User: An arginine reaches out from a strand of the target, a glyoxalase-like domain-containing protein from Streptomyces, and meets two loops of a nanobody.

Target: MSASTLAALDAPLLVLRVFSAEFAHLPAPTLGISAIVPDLLELSFHDDLAGFEAWRAALGFAPESVSYHEQSGGRTRVLTAQTGYAGAQVRLLGYAEIPARDGGRSRQGAGR

Starting nanobody: EVQLVESGGGLVQAGGSLRLSCVASGITFSSSLMAWYRQPPGNERDWVATIYGGHPFYADSVKGRFTVSRDNAKNTLYLQMNSLEPEDTATYYCWDWKDKIWGQGTLVTVSS

Predicted structure:
């Protein structure tokens, strides 16, 4: 297997091109494509669950198919859905965080 | 044995208001990411609103007319629906992302 070239990213780039044509009217996600995981197209929304829901519906993810987990000591809820599409993996992410203004402090053993 | 029970649906004239309730049992309500969905007759279930940490998110079609809120002491999720339109006619469901459970639904009919 040769070192990764741009051709290794062909599948997620194609899917992104299709999405940009088909879903131009939807909220813009943060987009991720990486040579580290070359078959993955990632769409993410931070504190914008309306954007997550719009894309979930458009991509046909039933709510039951969405994974749920917590991170950052429970201050962040993460919704994840993933499916194969045209030779790529499409991952949709929604992050729901409590704003720091609520003193979202962590007691991770740090001094005061 | 997690259960979600919706109530408050009924028949209302266009321009009217209704308040839906979803009472939860068997879960730690304060940590839950909760949502309202609705299913119009003969159609798929559509997202309406989501709430987390006091932060509401709304579908464009209901923004400004509907308000989602929660009372953690009563384990209850609310949906205040104002300026109702015939297109709001649907069975309304509450959904808990953490436990992935639906309520039985409450029917809202908006007459013209």
């Amino acid at each position: 297997m040769s070192a990764s070239t741009l051709a290794a990213l062909d599948a997620p780039l194609l899917v992104l091109r299709v999405f940009s044509a088909e879903f131009a009217h939807l909220p813009a996600p943060t987009l991720g494509i990486s040579a580290i995981v070359p078959d993955l197209l990632e769409l993410s929304f931070h504190d914008d669950l309306a954007g997550f829901e719009a894309w979930r519906a458009a991509l046909g993810f039933a709510p039951e198919s969405v994974s749920y987990h917590e991170q950052s000591g429970g201050r962040t809820r993460v919704l994840t859905a993933q499916t194969g599409y045209a030779g790529a993996q499409v991952r949709l992410l929604g992050y729901a965080e409590i704003p720091a203004r609520d003193g979202g402090r962590s007691r991770q053993g740090a001094g005061r | 044995e997690v259960q979600l029970v919706e109530s408050g649906g009924g028949l209302v004239q266009a321009g009217g208001s209704l308040r839906l309730s979803c009472v939860a049992s068997g879960i730690t309500f304060s940590s839950s990411l909760m949502a309202w969905y609705r299913q119009p007759p003969g159609n798929e279930r559509d997202w309406v609103a989501t709430i987390y940490g006091g932060h509401p998110f709304y579908a464009d079609s209901v923004k400004g007319r509907f308000t989602v809120s929660r009372d953690n002491a009563k384990n209850t999720l609310y949906l205040q629906m104002n300026s109702l339109e015939p297109e709001d006619t649907a069975t309304y469901y509450c959904w808990d992302w953490k436990d992935k459970i639906w309520g039985q639904g409450t029917l809202v009919t908006v007459s013209s």

How does the binder sit?

Model: That is the target's Arg77, counting sequentially along each chain rather than by an antibody scheme. The binder's CDR1 and CDR2 meet it, while CDR3 and the framework cover a surface including Glu53, Pro63 and Glu64. Every structure and binding effect here is computed, so however believable, none is a measurement.

User: What does Phe57Leu do? This CDR2 ring rests against the target's Asp47 and Leu49.

Model: Predicted affinity decreases sharply. The nanobody adopts another pose, with Leu57 beside the target's Asp10, Ala11 and Leu14. A broad aromatic face may be needed to hold the original site.

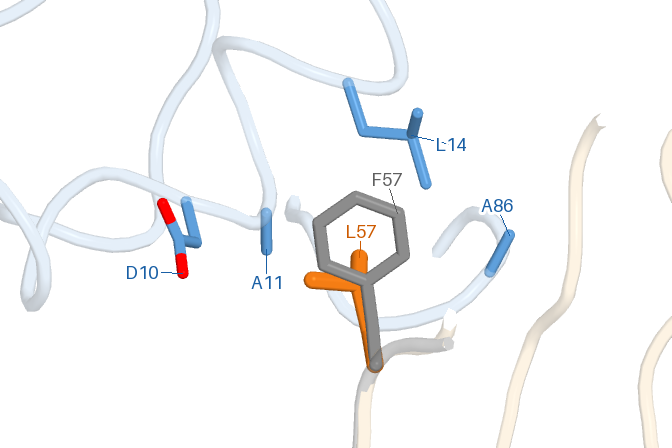
Phe57Leu near target Asp10, Ala11 and Leu14, with the old binder overlaid on the new pose: old side chain gray, new orange, target blue. In every panel, a dashed line is a polar contact in that particular model; the text follows the consensus of the predictions, so the two can differ.

User: And Trp97Gly? In CDR3, the tryptophan spans the target's Pro63, Val66, Tyr68 and Leu79.

Model: It comes out far behind in the prediction, without a reliable pose. Glycine probably leaves this hydrophobic patch uncovered and loosens the loop.

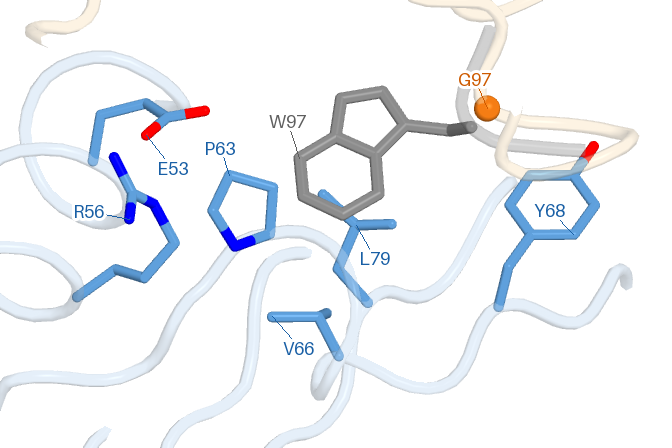
Trp97Gly overlaid on the parent's pose, near target Pro63, Val66, Tyr68 and Leu79.

User: Suppose Trp97Gly comes with Phe57Tyr and Ser31Pro. CDR1's Ser31 has a backbone hydrogen bond with the target's Arg77.

Model: Computed binding again goes far down, and the placement is uncertain. Trp97Gly does that alone, so little can be said about the other mutations.

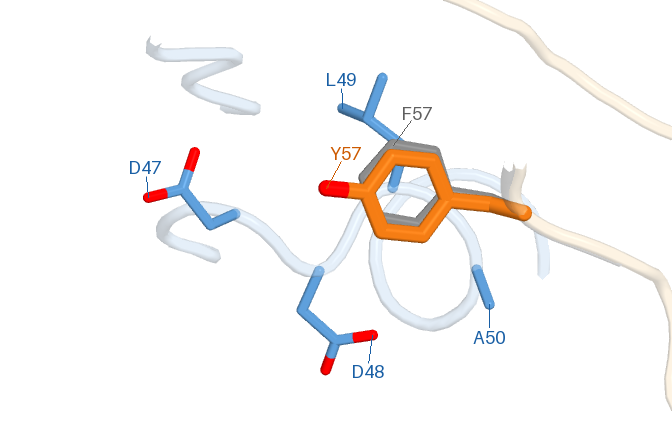
Phe57Tyr overlaid on the parent's pose, beside target Asp47 through Ala50.

User: What about Ser31Ala, Thr50Ala and Tyr52Lys? In CDR2, Thr50 grazes the target's Leu49 and Glu53, while Tyr52 hydrogen-bonds to Arg77 and the Arg75 backbone and lies along Ala96 to Ile98.

Model: These are predicted to destabilize the complex greatly. The pose shifts, Ala31 loses the hydrogen bond, and Lys52 retains only Ala96. A positive charge near Arg77 may be unwelcome, though no mutation is isolated.

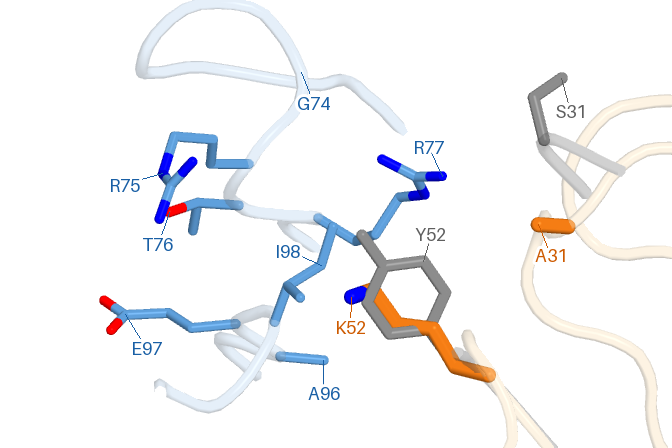
Tyr52Lys and Ser31Ala near target Arg75, Arg77 and Ala96.

User: How does Trp97Arg fare, replacing the ring over the target's Val66 and Leu79?

Model: Predicted affinity decreases steeply, and no trustworthy pose emerges. Arginine is large, but its charge probably suits this greasy patch poorly.

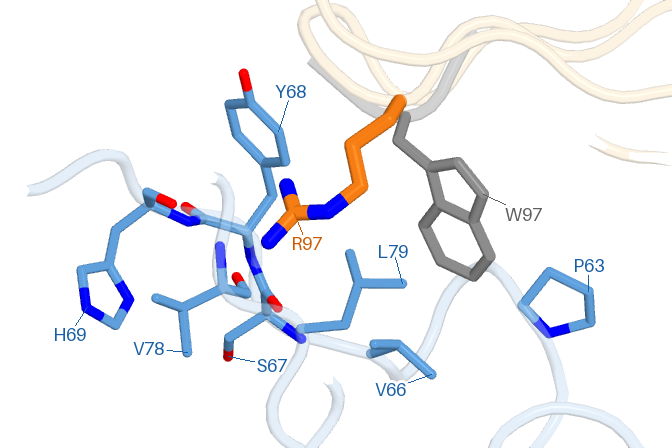
Trp97Arg overlaid on the parent's pose, near target Pro63, Val66, Tyr68 and Leu79.

User: Leu33 in CDR1 touches the target's Leu79. What happens with Leu33Gln?

Model: Computed binding goes down a long way. Gln33 only brushes Tyr68 and Arg77, and the binder's Tyr52 gains a hydrogen bond to the Arg77 backbone but leaves Glu97 and Ile98. An amide seems a poor substitute for leucine-to-leucine contact.

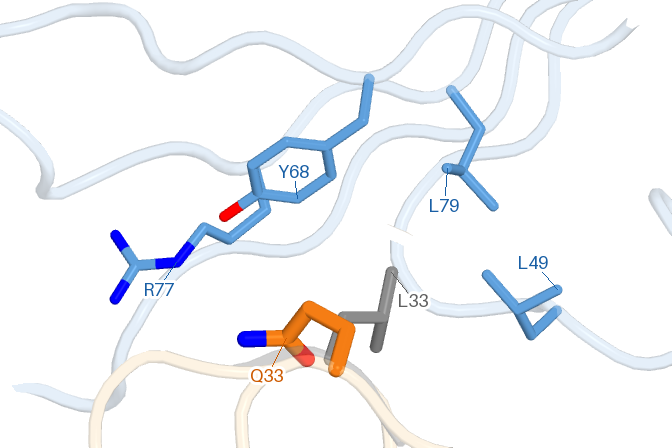
Leu33Gln among target Leu49, Tyr68, Arg77 and Leu79.

User: And Lys100Tyr? This CDR3 lysine hydrogen-bonds to the backbone of the target's Glu64 and Val66.

Model: The design lands far behind in the prediction, with no dependable pose. A flexible ammonium tip can serve neighboring carbonyls together, which tyrosine probably cannot.

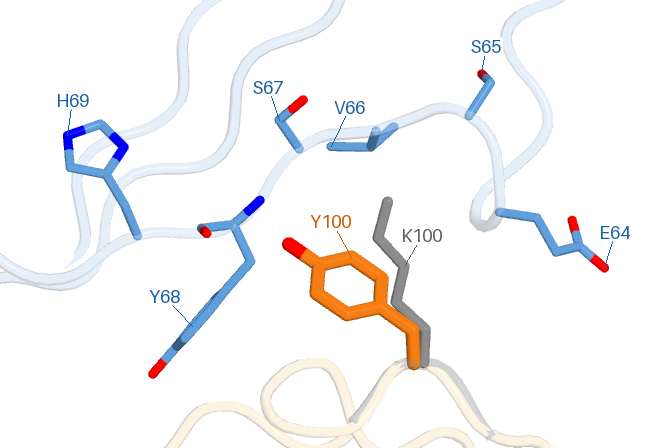
Lys100Tyr overlaid on the parent's pose, beside target Glu64 through His69.

User: What of Ser31Lys, Leu33Tyr and Thr50Asn, where the parent meets the target's Arg77 and Leu79 and skims Leu49?

Model: Predicted affinity decreases heavily. Tyr33 reaches Leu49, Tyr68 and Leu79, but Lys31 loses the hydrogen bond and the binder's Trp97 leaves Tyr68. Crowding or repulsion from Arg77 could be responsible.

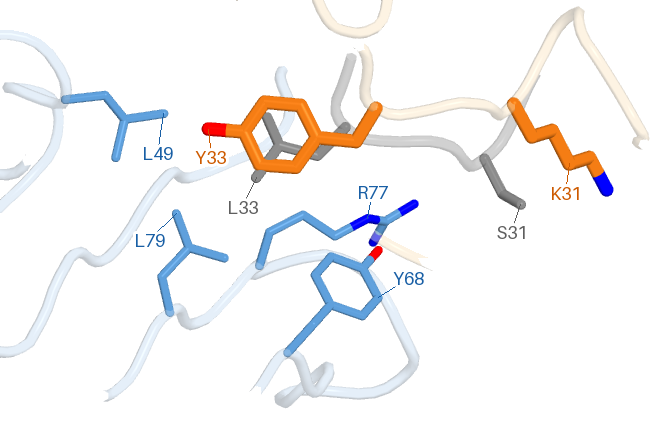
Leu33Tyr and Ser31Lys near target Leu49, Tyr68, Arg77 and Leu79.

User: Take Tyr52Trp, beside the target's Arg77, with Trp95Phe and Lys98Pro in CDR3. Trp95 covers the target's Pro63 and Glu64; Lys98 touches Tyr68 and forms a salt bridge with Glu70.

Model: This design comes out behind in the prediction. Phe95 keeps its partners, Pro98 keeps only Tyr68, and Trp52 spreads toward Leu49 and Leu79 without tyrosine's hydrogen bonds. Proline might also distort CDR3, but the causes cannot be separated.

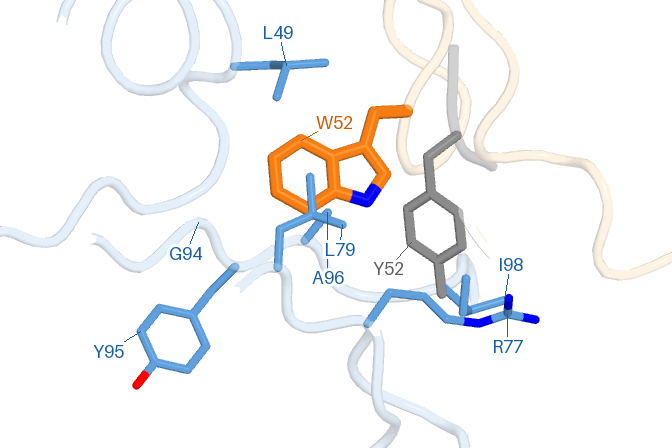
Tyr52Trp near target Leu49, Arg77, Leu79 and Ala96.

User: What do Ser31Arg, Thr50Lys and Tyr52Arg do? Ser31 and Tyr52 both bond to the target's Arg77, and Thr50 sits near Glu53.

Model: They are predicted to destabilize the complex severely, leaving its arrangement unresolved. So much positive charge near the target's Arg75 and Arg77 is plausibly repulsive.

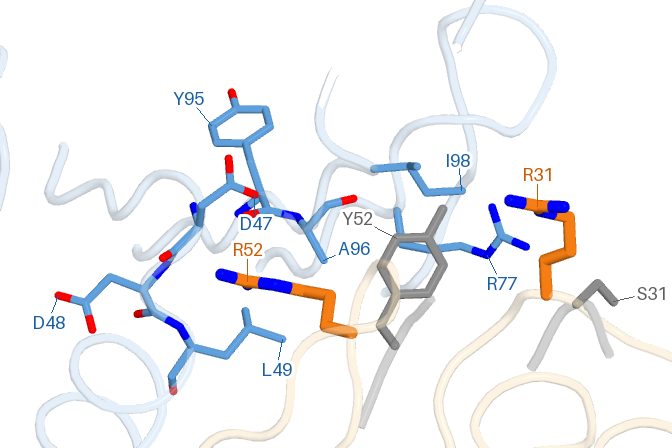
Tyr52Arg and Ser31Arg overlaid on the parent's pose, near target Leu49, Arg77 and Ala96.

User: And Leu33Glu, Tyr52Gln and Phe57Tyr, replacing residues against the target's Leu79, Arg77 and Asp47, respectively?

Model: Computed binding goes down. Glu33 forms a salt bridge with Arg77 but gives up Leu79, Gln52 finds no lasting partner, and Tyr57 keeps only Leu49. The new charge pair apparently fails to repay the lost packing.

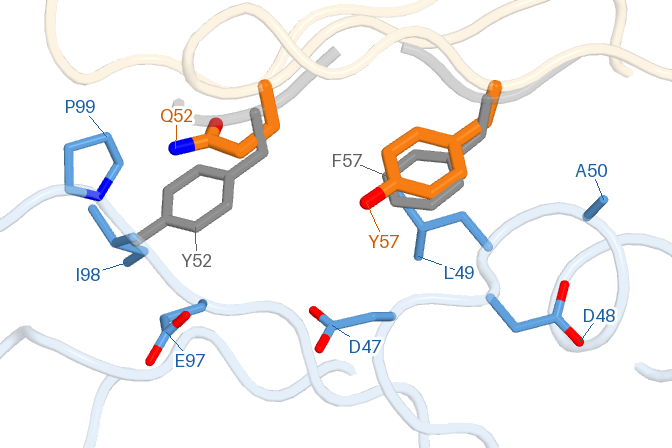
Tyr52Gln and Phe57Tyr near target Asp47, Leu49, Glu97 and Ile98.

User: What does Lys98Ala do alone, given the lysine's contacts with the target's Tyr68 and Glu70?

Model: Predicted affinity increases, and this design becomes the parent. Ala98 still touches Tyr68, while the salt bridge is gone. The contacts do not explain the gain; perhaps the bridge never repaid the cost of immobilizing a lysine.

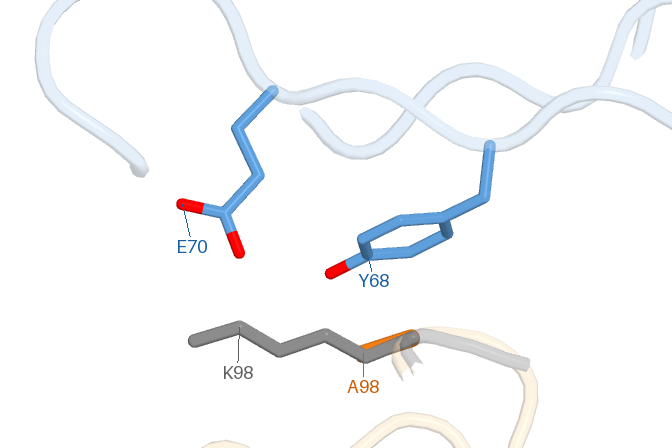
Lys98Ala beside target Tyr68 and Glu70.

User: Tyr58 in CDR2 hardly reaches the target's Ala50. What about Tyr58His?

Model: Computed binding is essentially unchanged, so the parent stays. His58 is just as peripheral, which probably explains the tolerance.

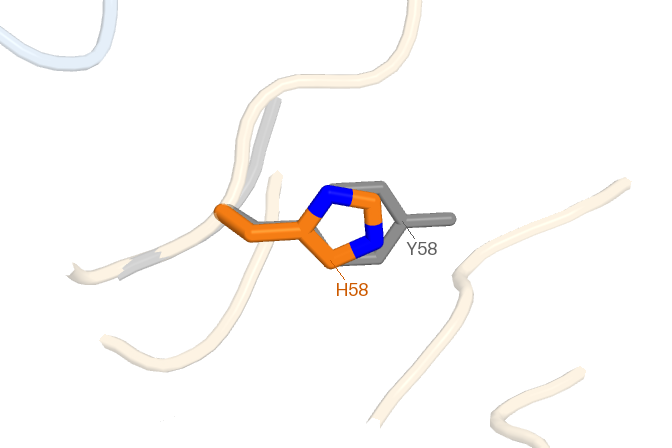
Tyr58His, with no target residue close enough to draw.

User: How about Ser31Gly, Thr50Glu and Tyr58Glu? Ser31 bonds to the target's Arg77; the others lie lightly against the helix bearing Ala50 and Glu53.

Model: The prediction puts this design far behind, with no settled pose. The added acids may repel the target's Glu53, though glycine could also loosen CDR1.

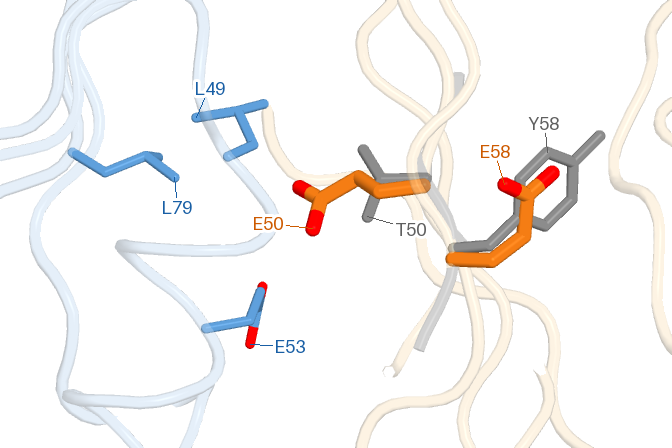
Thr50Glu and Tyr58Glu overlaid on the parent's pose, with target Leu49, Glu53 and Leu79.

User: And Phe29Val, Phe57Trp and Trp97Tyr? CDR1's Phe29 has no persistent target contact, Phe57 now lies along Asp47 to Leu49, and Trp97 covers the patch around Val66 and Leu79.

Model: Together they are predicted to stabilize the complex, and all carry forward into the new parent. Trp57 extends to Ala50 and hydrogen-bonds to the Asp47 backbone. Tyr97 covers less, but keeps Leu79 and hydrogen-bonds to Glu53. Val29 stays clear of the target. Rings bearing a polar group seem suited to these mixed surfaces, though no single mutation can be credited.

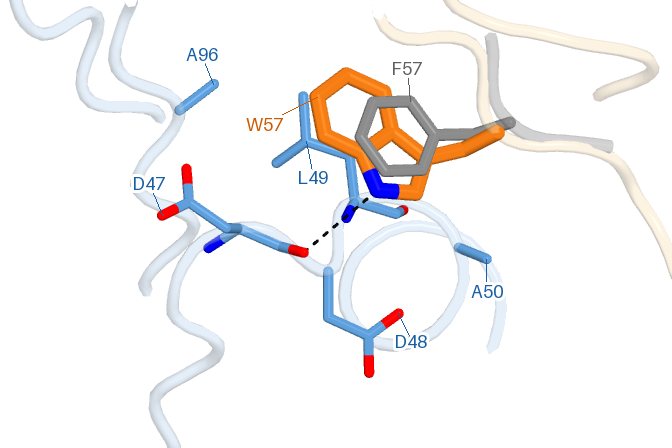
Phe57Trp beside target Asp47, Asp48, Leu49 and Ala50.

User: What does Tyr52Gln do alone in this parent, where the tyrosine bonds to the target's Arg75 and Arg77?

Model: Predicted affinity holds about level, and the parent keeps Tyr52. Gln52 hydrogen-bonds to Arg77 and the Glu97 backbone and touches Ile98. In this background, a neutral amide can apparently stand in for the ring.

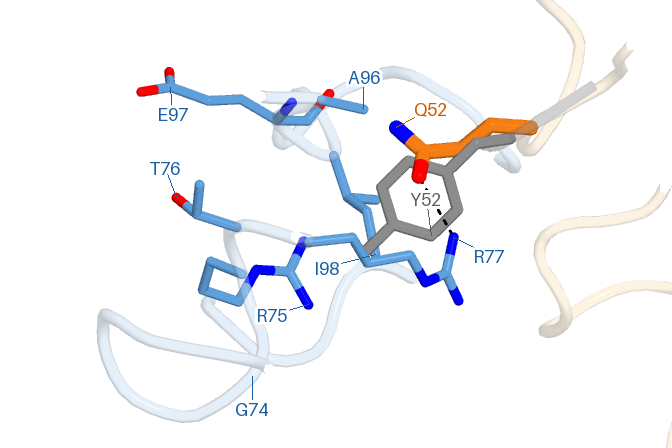
Tyr52Gln near target Arg75, Arg77, Glu97 and Ile98.

User: Which design is best overall?

Model: The one carrying Phe29Val, Phe57Trp, Trp97Tyr and Lys98Ala. It comes out far ahead of the start in the prediction, with a confidently modelled interface.

Final nanobody: EVQLVESGGGLVQAGGSLRLSCVASGITVSSSLMAWYRQPPGNERDWVATIYGGHPWYADSVKGRFTVSRDNAKNTLYLQMNSLEPEDTATYYCWDYADKIWGQGTLVTVSS

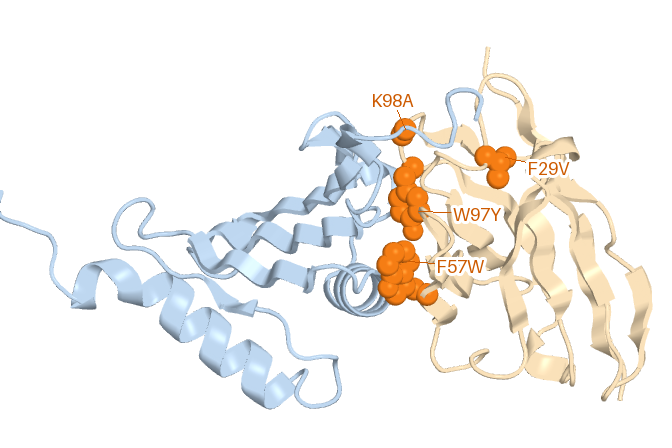
The final complex, with the target pale blue, the binder pale orange and side chains that differ from the start as orange spheres.

User: What does this target want from a binder?

Model: The predictions favor aromatics at binder positions 57 and 97, with tryptophan along the target's Asp47 to Ala50 and tyrosine between Leu79 and Glu53. They favor Leu33 against Leu79, Lys100 at the Glu64 and Val66 backbone, a small alanine at 98, and a neutral hydrogen-bonding side chain at 52 facing Arg77.

The binder's Ser31, Tyr37, Trp47, Trp95 and Trp102 also carry contacts, though none is tested alone. The predictions argue against leucine at 57, glycine or arginine at 97, glutamine at 33 and tyrosine at 100. Less certainly, since those mutations come in groups, they discourage positive charge near the target's Arg77 and acids near its Glu53.